# Fitting a minibinder to the helical face of the protease Prp

The ribosomal processing cysteine protease Prp from Oscillospiraceae poses a problem of mixed chemistry. At this largely helical site, small alanines and serines lie among bulky hydrophobic and charged side chains, so a partner must follow an uneven surface while compensating any polar groups it takes out of water.

Target sequence: MIQCRFLVDSENACCVGIEFSGHAGGEKGTDIVCAAVSSAVYLTANAVTDVLFVKADITAEDGYLRLQIPVADEPKCRPFFRALEVHIQNLREEYPKSINMSNKEV

Starting minibinder, 88 residues: MSRFSLDFFDSEEALRFALKHQLQSYRTVLREQPDSPEIREILAAIERMLEIVDGDGWLERLAEISDASPAFLRIFLRAFIRFRLRRS

The predicted pose of the binder on its target:
Amino acid sequence: MIQCRFLVDSENACCVGIEFSGHAGGEKGTDIVCAAVSSAVYLTANAVTDVLFVKADITAEDGYLRLQIPVADEPKCRPFFRALEVHIQNLREEYPKSINMSNKEV
Amino acid sequence: MSRFSLDFFDSEEALRFALKHQLQSYRTVLREQPDSPEIREILAAIERMLEIVDGDGWLERLAEISDASPAFLRIFLRAFIRFRLRRS
Repeated sequence: MIQCRFLVDSENACCVGIEFSGHAGGEKGTDIVCAAVSSAVYLTANAVTDVLFVKADITAEDGYLRLQIPVADEPKCRPFFRALEVHIQNLREEYPKSINMSNKEV
Repeated sequence: MSRFSLDFFDSEEALRFALKHQLQSYRTVLREQPDSPEIREILAAIERMLEIVDGDGWLERLAEISDASPAFLRIFLRAFIRFRLRRS
């Protein structure tokens, strides 16, 4: 089960990040959905830091990534977070047993 | 690198699946934006990339056009390609 949590700023009620965790229960090459989710999360992290030049707080370990931006930078990151949300939602509709989406207040 | 390593993805089909879904997701977001010549250009490029991704030799063909894509999609494709290269 893949866990995707969008980090919502409690004061502004806006998305300021994502927390990704979990492994598909299979071996390498057996969970295409996990690769599709994780690649999108890392792409978003790279876009935020290397394209938008936002000073994001990033923690990355095996099977886990947390990305959080300053709330002041949310407007320019919003299209990337929205695209990530749409991406994960579309995958969840196709693979509802593989992905859990939720919000987490920060 | 002479070829794209699939270290993050176990196969080119897994990479195709992931890229196709991401392109579709960006198309959805861009369709929500106010109409403009820039948005129309980016959407046209996404449609072209979606056509390429379904065909033979798709990865090489996408790499060939990445620099010719609208600025937004060049940023997107470079981030995707850079992410993959960082793992090889």

All structures and effects were computed, not measured, with each effect derived by comparing predicted interfaces. Each candidate was made from the parent, the best design at that point, and judged against it.

## Helix 1 and its flanking contacts

The first candidate combined Q22M with F80L and scored below the parent. Binder Gln22, in helix 1, had rested against target Ala40 and His87, while binder Phe80, in helix 4, had touched target Leu43. The candidate could not be placed reliably on Prp, so its contacts were unknown, and neither replacement could be blamed individually.

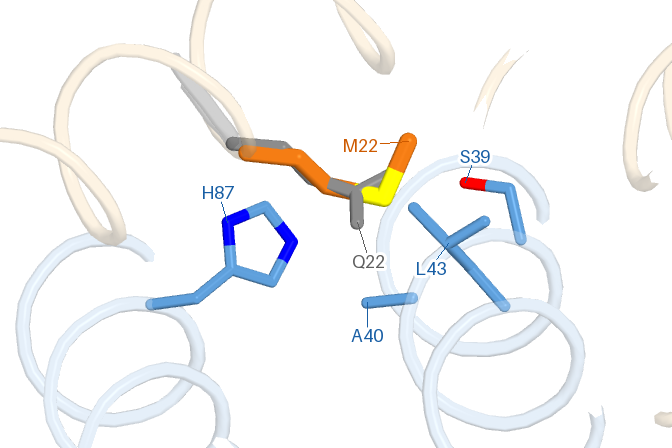
Q22M is shown with the old side chain in gray, the new in orange, and target Ser39, Ala40, Leu43 and His87 in blue. Only one of the repeated predictions is pictured each time, with dashes for its possible hydrogen bonds; the discussion ignores those that don't recur across predictions.

Pairing F8E with E32D decreased predicted affinity. Phe8, in the loop before helix 1, had covered target Ala35, Ser38, Ser39 and Tyr42, and Glu32 of helix 1 had formed a salt bridge with target Arg82. No dependable complex emerged; either a charge in place of the ring or a shorter acid could have been responsible.

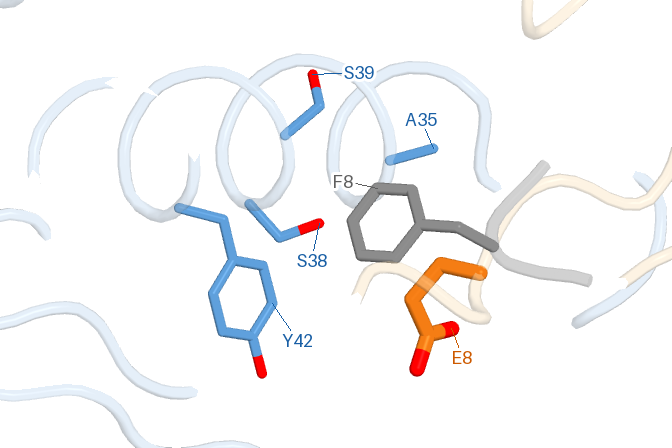
F8E is shown beside target Ala35, Ser38, Ser39 and Tyr42.

The helix 1 replacement F17V was predicted to destabilize the complex. The parent's ring had spanned target Ile32, Ala36, Leu91 and Tyr95. The new arrangement was uncertain, but valine was plausibly too short to bridge this hydrophobic patch.

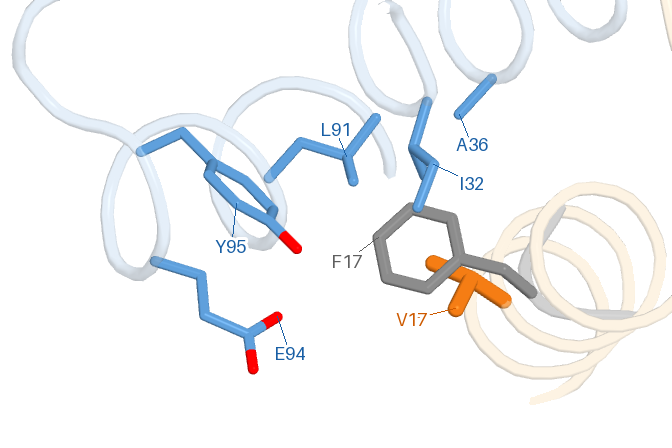
F17V appears among target Ile32, Ala36, Leu91, Glu94 and Tyr95.

F8L, made alone, was expected to reduce affinity. Leucine preserved hydrophobic character, yet the binder had no well-defined position. This suggested that the surface around target Ser38 and Tyr42 preferred a broad, flat ring.

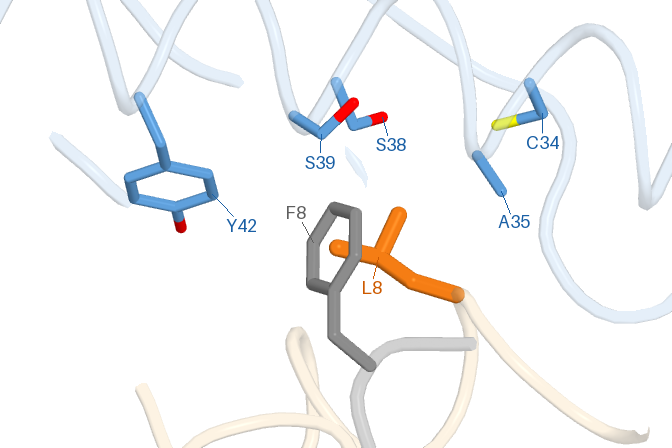
F8L is drawn with target Cys34, Ala35, Ser38, Ser39 and Tyr42.

With F17Y, the candidate scored below the parent. Its binding geometry was unresolved, but the added hydroxyl may have been crowded or poorly solvated near target Ile32 and Leu91. Together with the valine result, this implied a patch sensitive to both size and polarity.

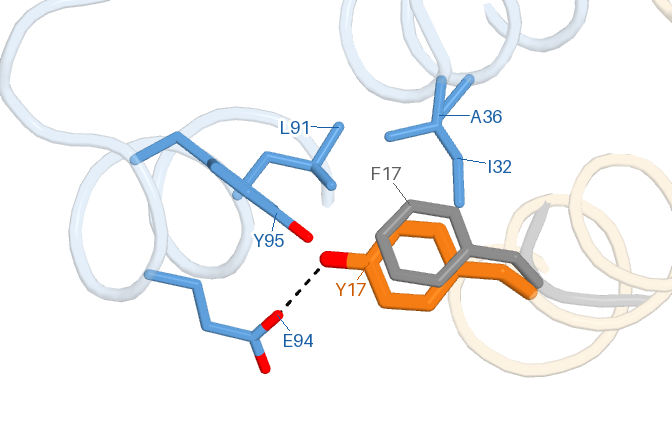
F17Y appears among target Ile32, Ala36, Leu91, Glu94 and Tyr95.

Predicted affinity decreased with E32I. Although no trustworthy structure resulted, isoleucine could not have reproduced the salt bridge to target Arg82, making the lost charge pair a likely cause.

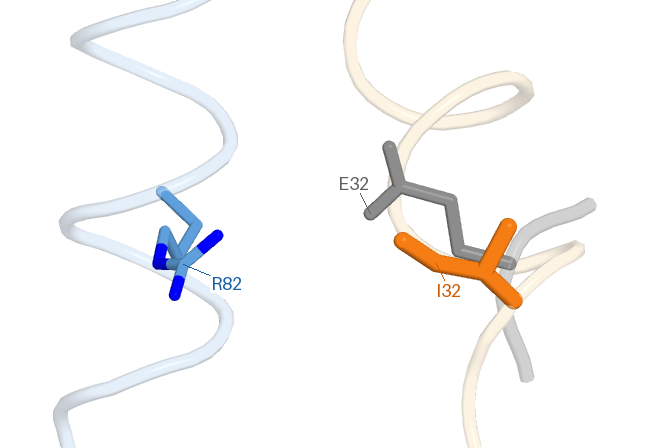
E32I is shown with target Arg82.

S25L scored far below the parent. Ser25, in helix 1, had nestled against target Val86 and His87 and formed a hydrogen bond to the backbone of the latter. The candidate lacked a clear binding mode, which left both leucine's bulk and the missing bond as possible explanations.

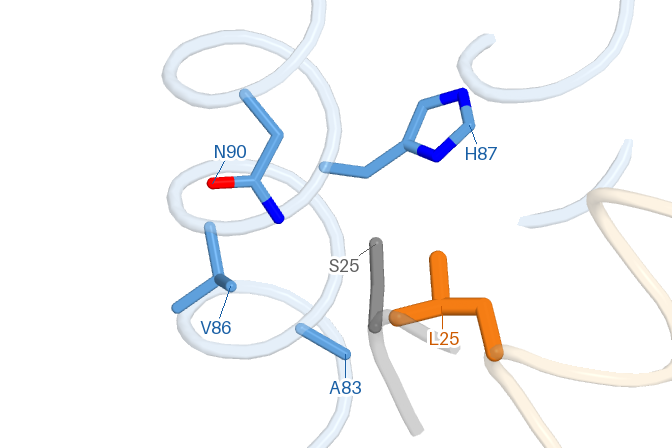
S25L is drawn beside target Ala83, Val86, His87 and Asn90.

The charge reversal E32K was predicted to destabilize the complex greatly. Its contacts could not be assigned, but lysine would have put a positive charge where glutamate had paired with target Arg82. Repulsion may explain why it fared worse than neutral isoleucine.

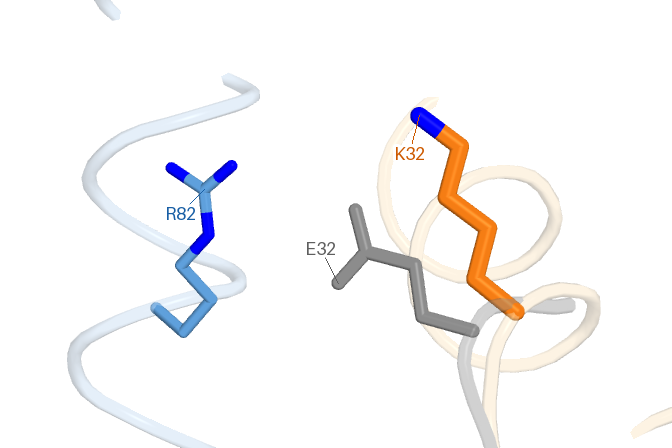
E32K is shown with target Arg82.

A14T probably decreased predicted affinity. Ala14, early in helix 1, had touched target Ile32. The larger, more polar threonine may have fitted less well, though no reliable placement was available to show it. The starting design remained the parent.

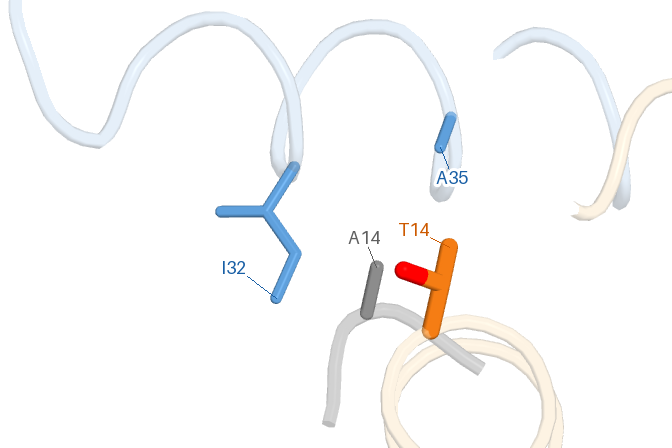
A14T appears near target Ile32 and Ala35.

## The middle of helix 1 and the amino terminus

S25A increased predicted affinity and was carried forward. Alanine kept the packing against target Val86 and His87 while giving up the backbone hydrogen bond. That bond may not have repaid the cost of removing serine's hydroxyl from water. Its dispensability also pointed to bulk as the earlier problem with leucine.

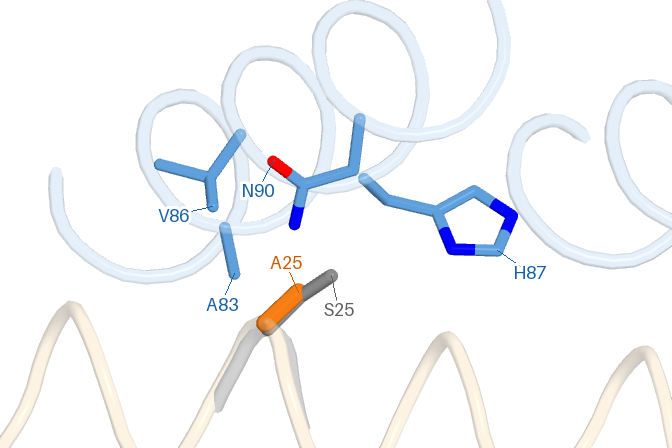
S25A is drawn beside target Ala83, Val86, His87 and Asn90.

A candidate bearing M1Q and Q24R scored above the parent and took its place. Neither binder position 1, in the terminal loop, nor position 24, in helix 1, contacted the target consistently before or after. The contacts therefore did not explain the gain, and neither replacement could be credited alone.

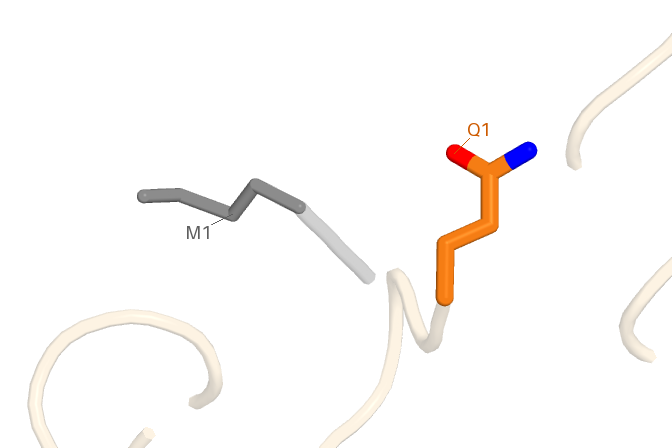
M1Q is shown with the old binder laid onto the new pose and no target residue near enough to draw.

A25L was expected to reduce affinity sharply. Where alanine had fitted against target Val86 and His87, leucine again left the complex ill-defined. No side-chain hydrogen bond was at stake this time, strengthening the inference that the helices approached too closely here for a large residue.

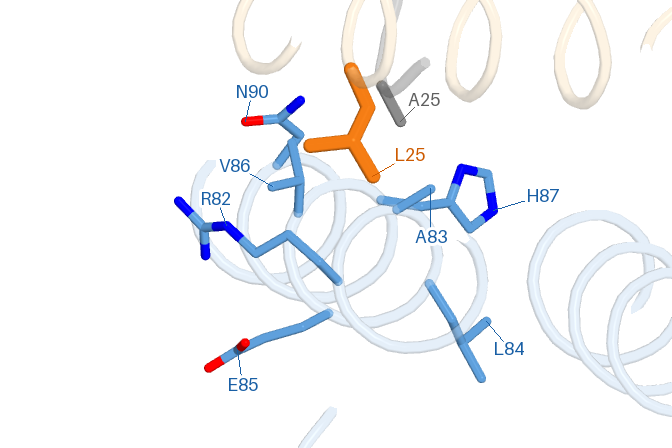
A25L is laid onto the earlier design's pose, beside target residues Arg82 through His87 and Asn90.

## Along the binding face of helix 1

A14D brought a large decrease in predicted affinity. Ala14 had only grazed target Ile32 in this parent, whereas aspartate pressed against it. The binder shifted, separating its Phe8 from target Ser39 and its Tyr26 from target Phe80. A carboxylate held against hydrocarbon was probably costly, and the threonine result was also consistent with a preference for a small, nonpolar residue.

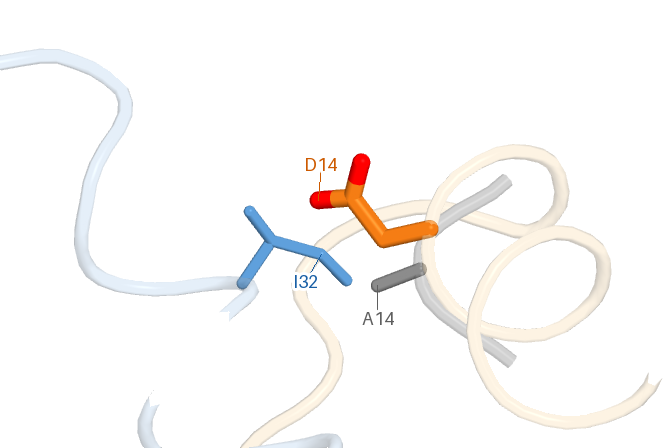
A14D is shown with target Ile32.

Combining A14D with H21M likewise scored far below the parent. Asp14 again met target Ile32. Binder His21 had lain against target Leu91 and formed a hydrogen bond to Glu94; methionine touched target Asn90 and Leu91 but lacked that bond. Binder Phe17 also lost contact with target Ala36. Because A14D had been so unfavorable alone, methionine's share could not be judged.

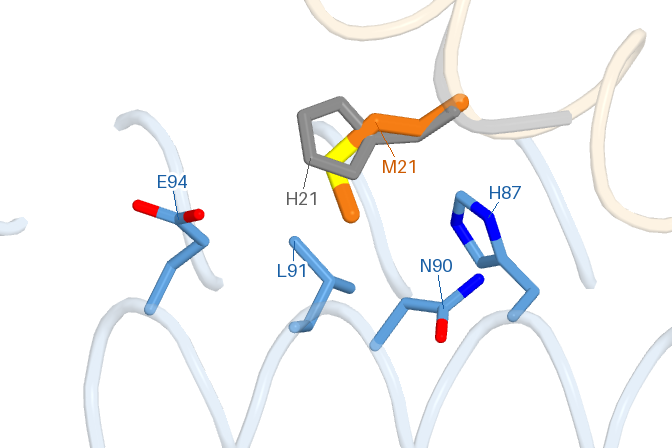
H21M appears among target His87, Asn90, Leu91 and Glu94.

Y26W was predicted to stabilize the complex, and this candidate became the parent. Tyrosine had contacted target Phe80 and Ala83, and the larger indole reached Pro79 as well. As the binder repositioned, its Arg24 gained packing with target Asn90 and a salt bridge to Glu94, and its Glu32 settled against target Arg82. In exchange, binder Gln22, Ile75 and Phe80 parted from target Ala40, Val51 and Leu43, respectively. Broader hydrophobic cover and the new charge pair apparently outweighed those losses.

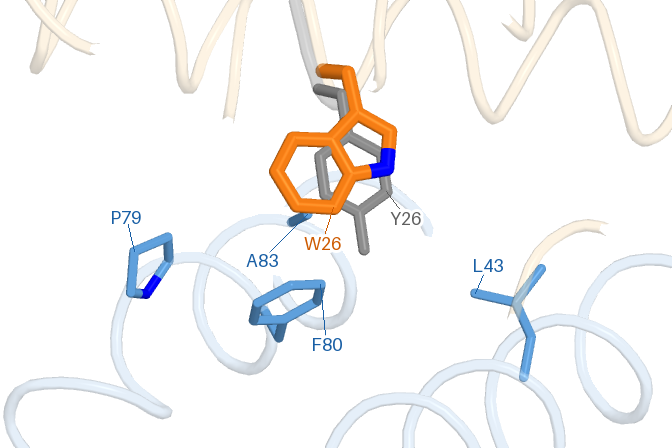
Y26W is drawn with target Leu43, Pro79, Phe80 and Ala83.

On its own, H21M was expected to reduce affinity. Methionine again lay against target Asn90 and Leu91 without histidine's hydrogen bond to Glu94. Binder Arg24 lost its hold on target Asn90 and Glu94, and binder Phe17 left target Tyr95, although binder Ile75 regained target Val51. Nonpolar contact seemed a poor substitute for the polar network around Glu94.

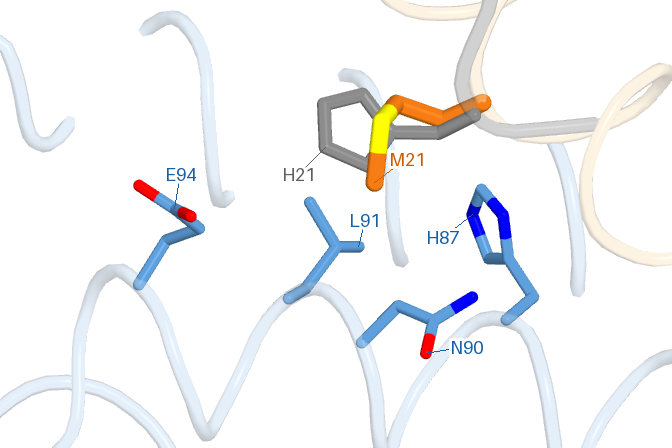
H21M is shown beside target His87, Asn90, Leu91 and Glu94.

A18S scored below the parent. Serine retained alanine's contact with target Ala36 and added a hydrogen bond to target Ser39. Binder Gln22, Ile75 and Phe80 recovered the contacts lost with Y26W, but binder Arg24 disengaged from target Asn90 and Glu94, and binder Val29 from target Pro79. The hydroxyl may have nudged the helix away from interactions worth more than the new bond.

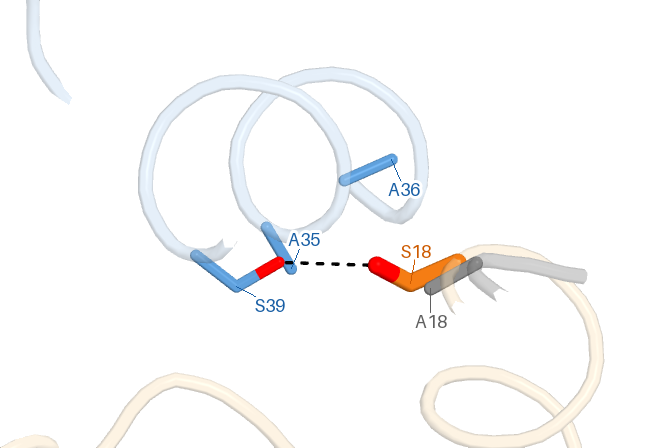
A18S appears near target Ala35, Ala36 and Ser39.

## The whole interface

The best design was the Y26W candidate, which also carried S25A, M1Q and Q24R. It scored far above the starting minibinder, and its interface was predicted with confidence.

Final sequence: QSRFSLDFFDSEEALRFALKHQLRAWRTVLREQPDSPEIREILAAIERMLEIVDGDGWLERLAEISDASPAFLRIFLRAFIRFRLRRS

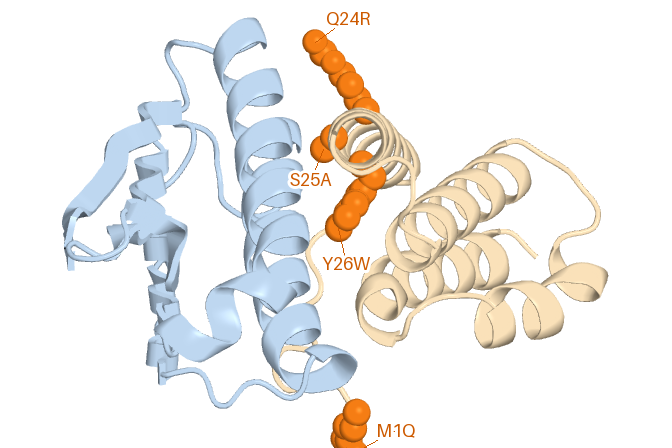
The final complex is shown with the target in pale blue, the binder in pale orange, and side chains that differ from the start as orange spheres.

Helix 1 carried much of the final interface. Beside it, binder Phe4, Leu6 and Phe8 gathered around target Tyr42, while Phe72, Ile75 and Phe76 of helix 4 covered target Leu43. Of these flanking residues, only Phe8 had been varied.

The predictions favored aromatic rings over the broad patches: phenylalanine at binder positions 8 and 17, and tryptophan at 26 against target Pro79, Phe80 and Ala83. Where the helices ran close together, at binder positions 14, 18 and 25, they favored alanine. They also favored complementary partners for the target's charges, with binder Glu32 facing Arg82 and binder His21 facing Glu94. Binder Arg24 joined the latter pair, though its contribution was never isolated.

The changes to avoid, by the same predictions, were leucine at binder position 25, added bulk or polarity at 14 and 18, leucine at 8, valine or tyrosine at 17, methionine at 21, and removal or reversal of the charge at 32. At both 18 and 25, alanine scored above a hydrogen-bonded serine, so an extra hydrogen bond was not in itself a reason to expect higher affinity.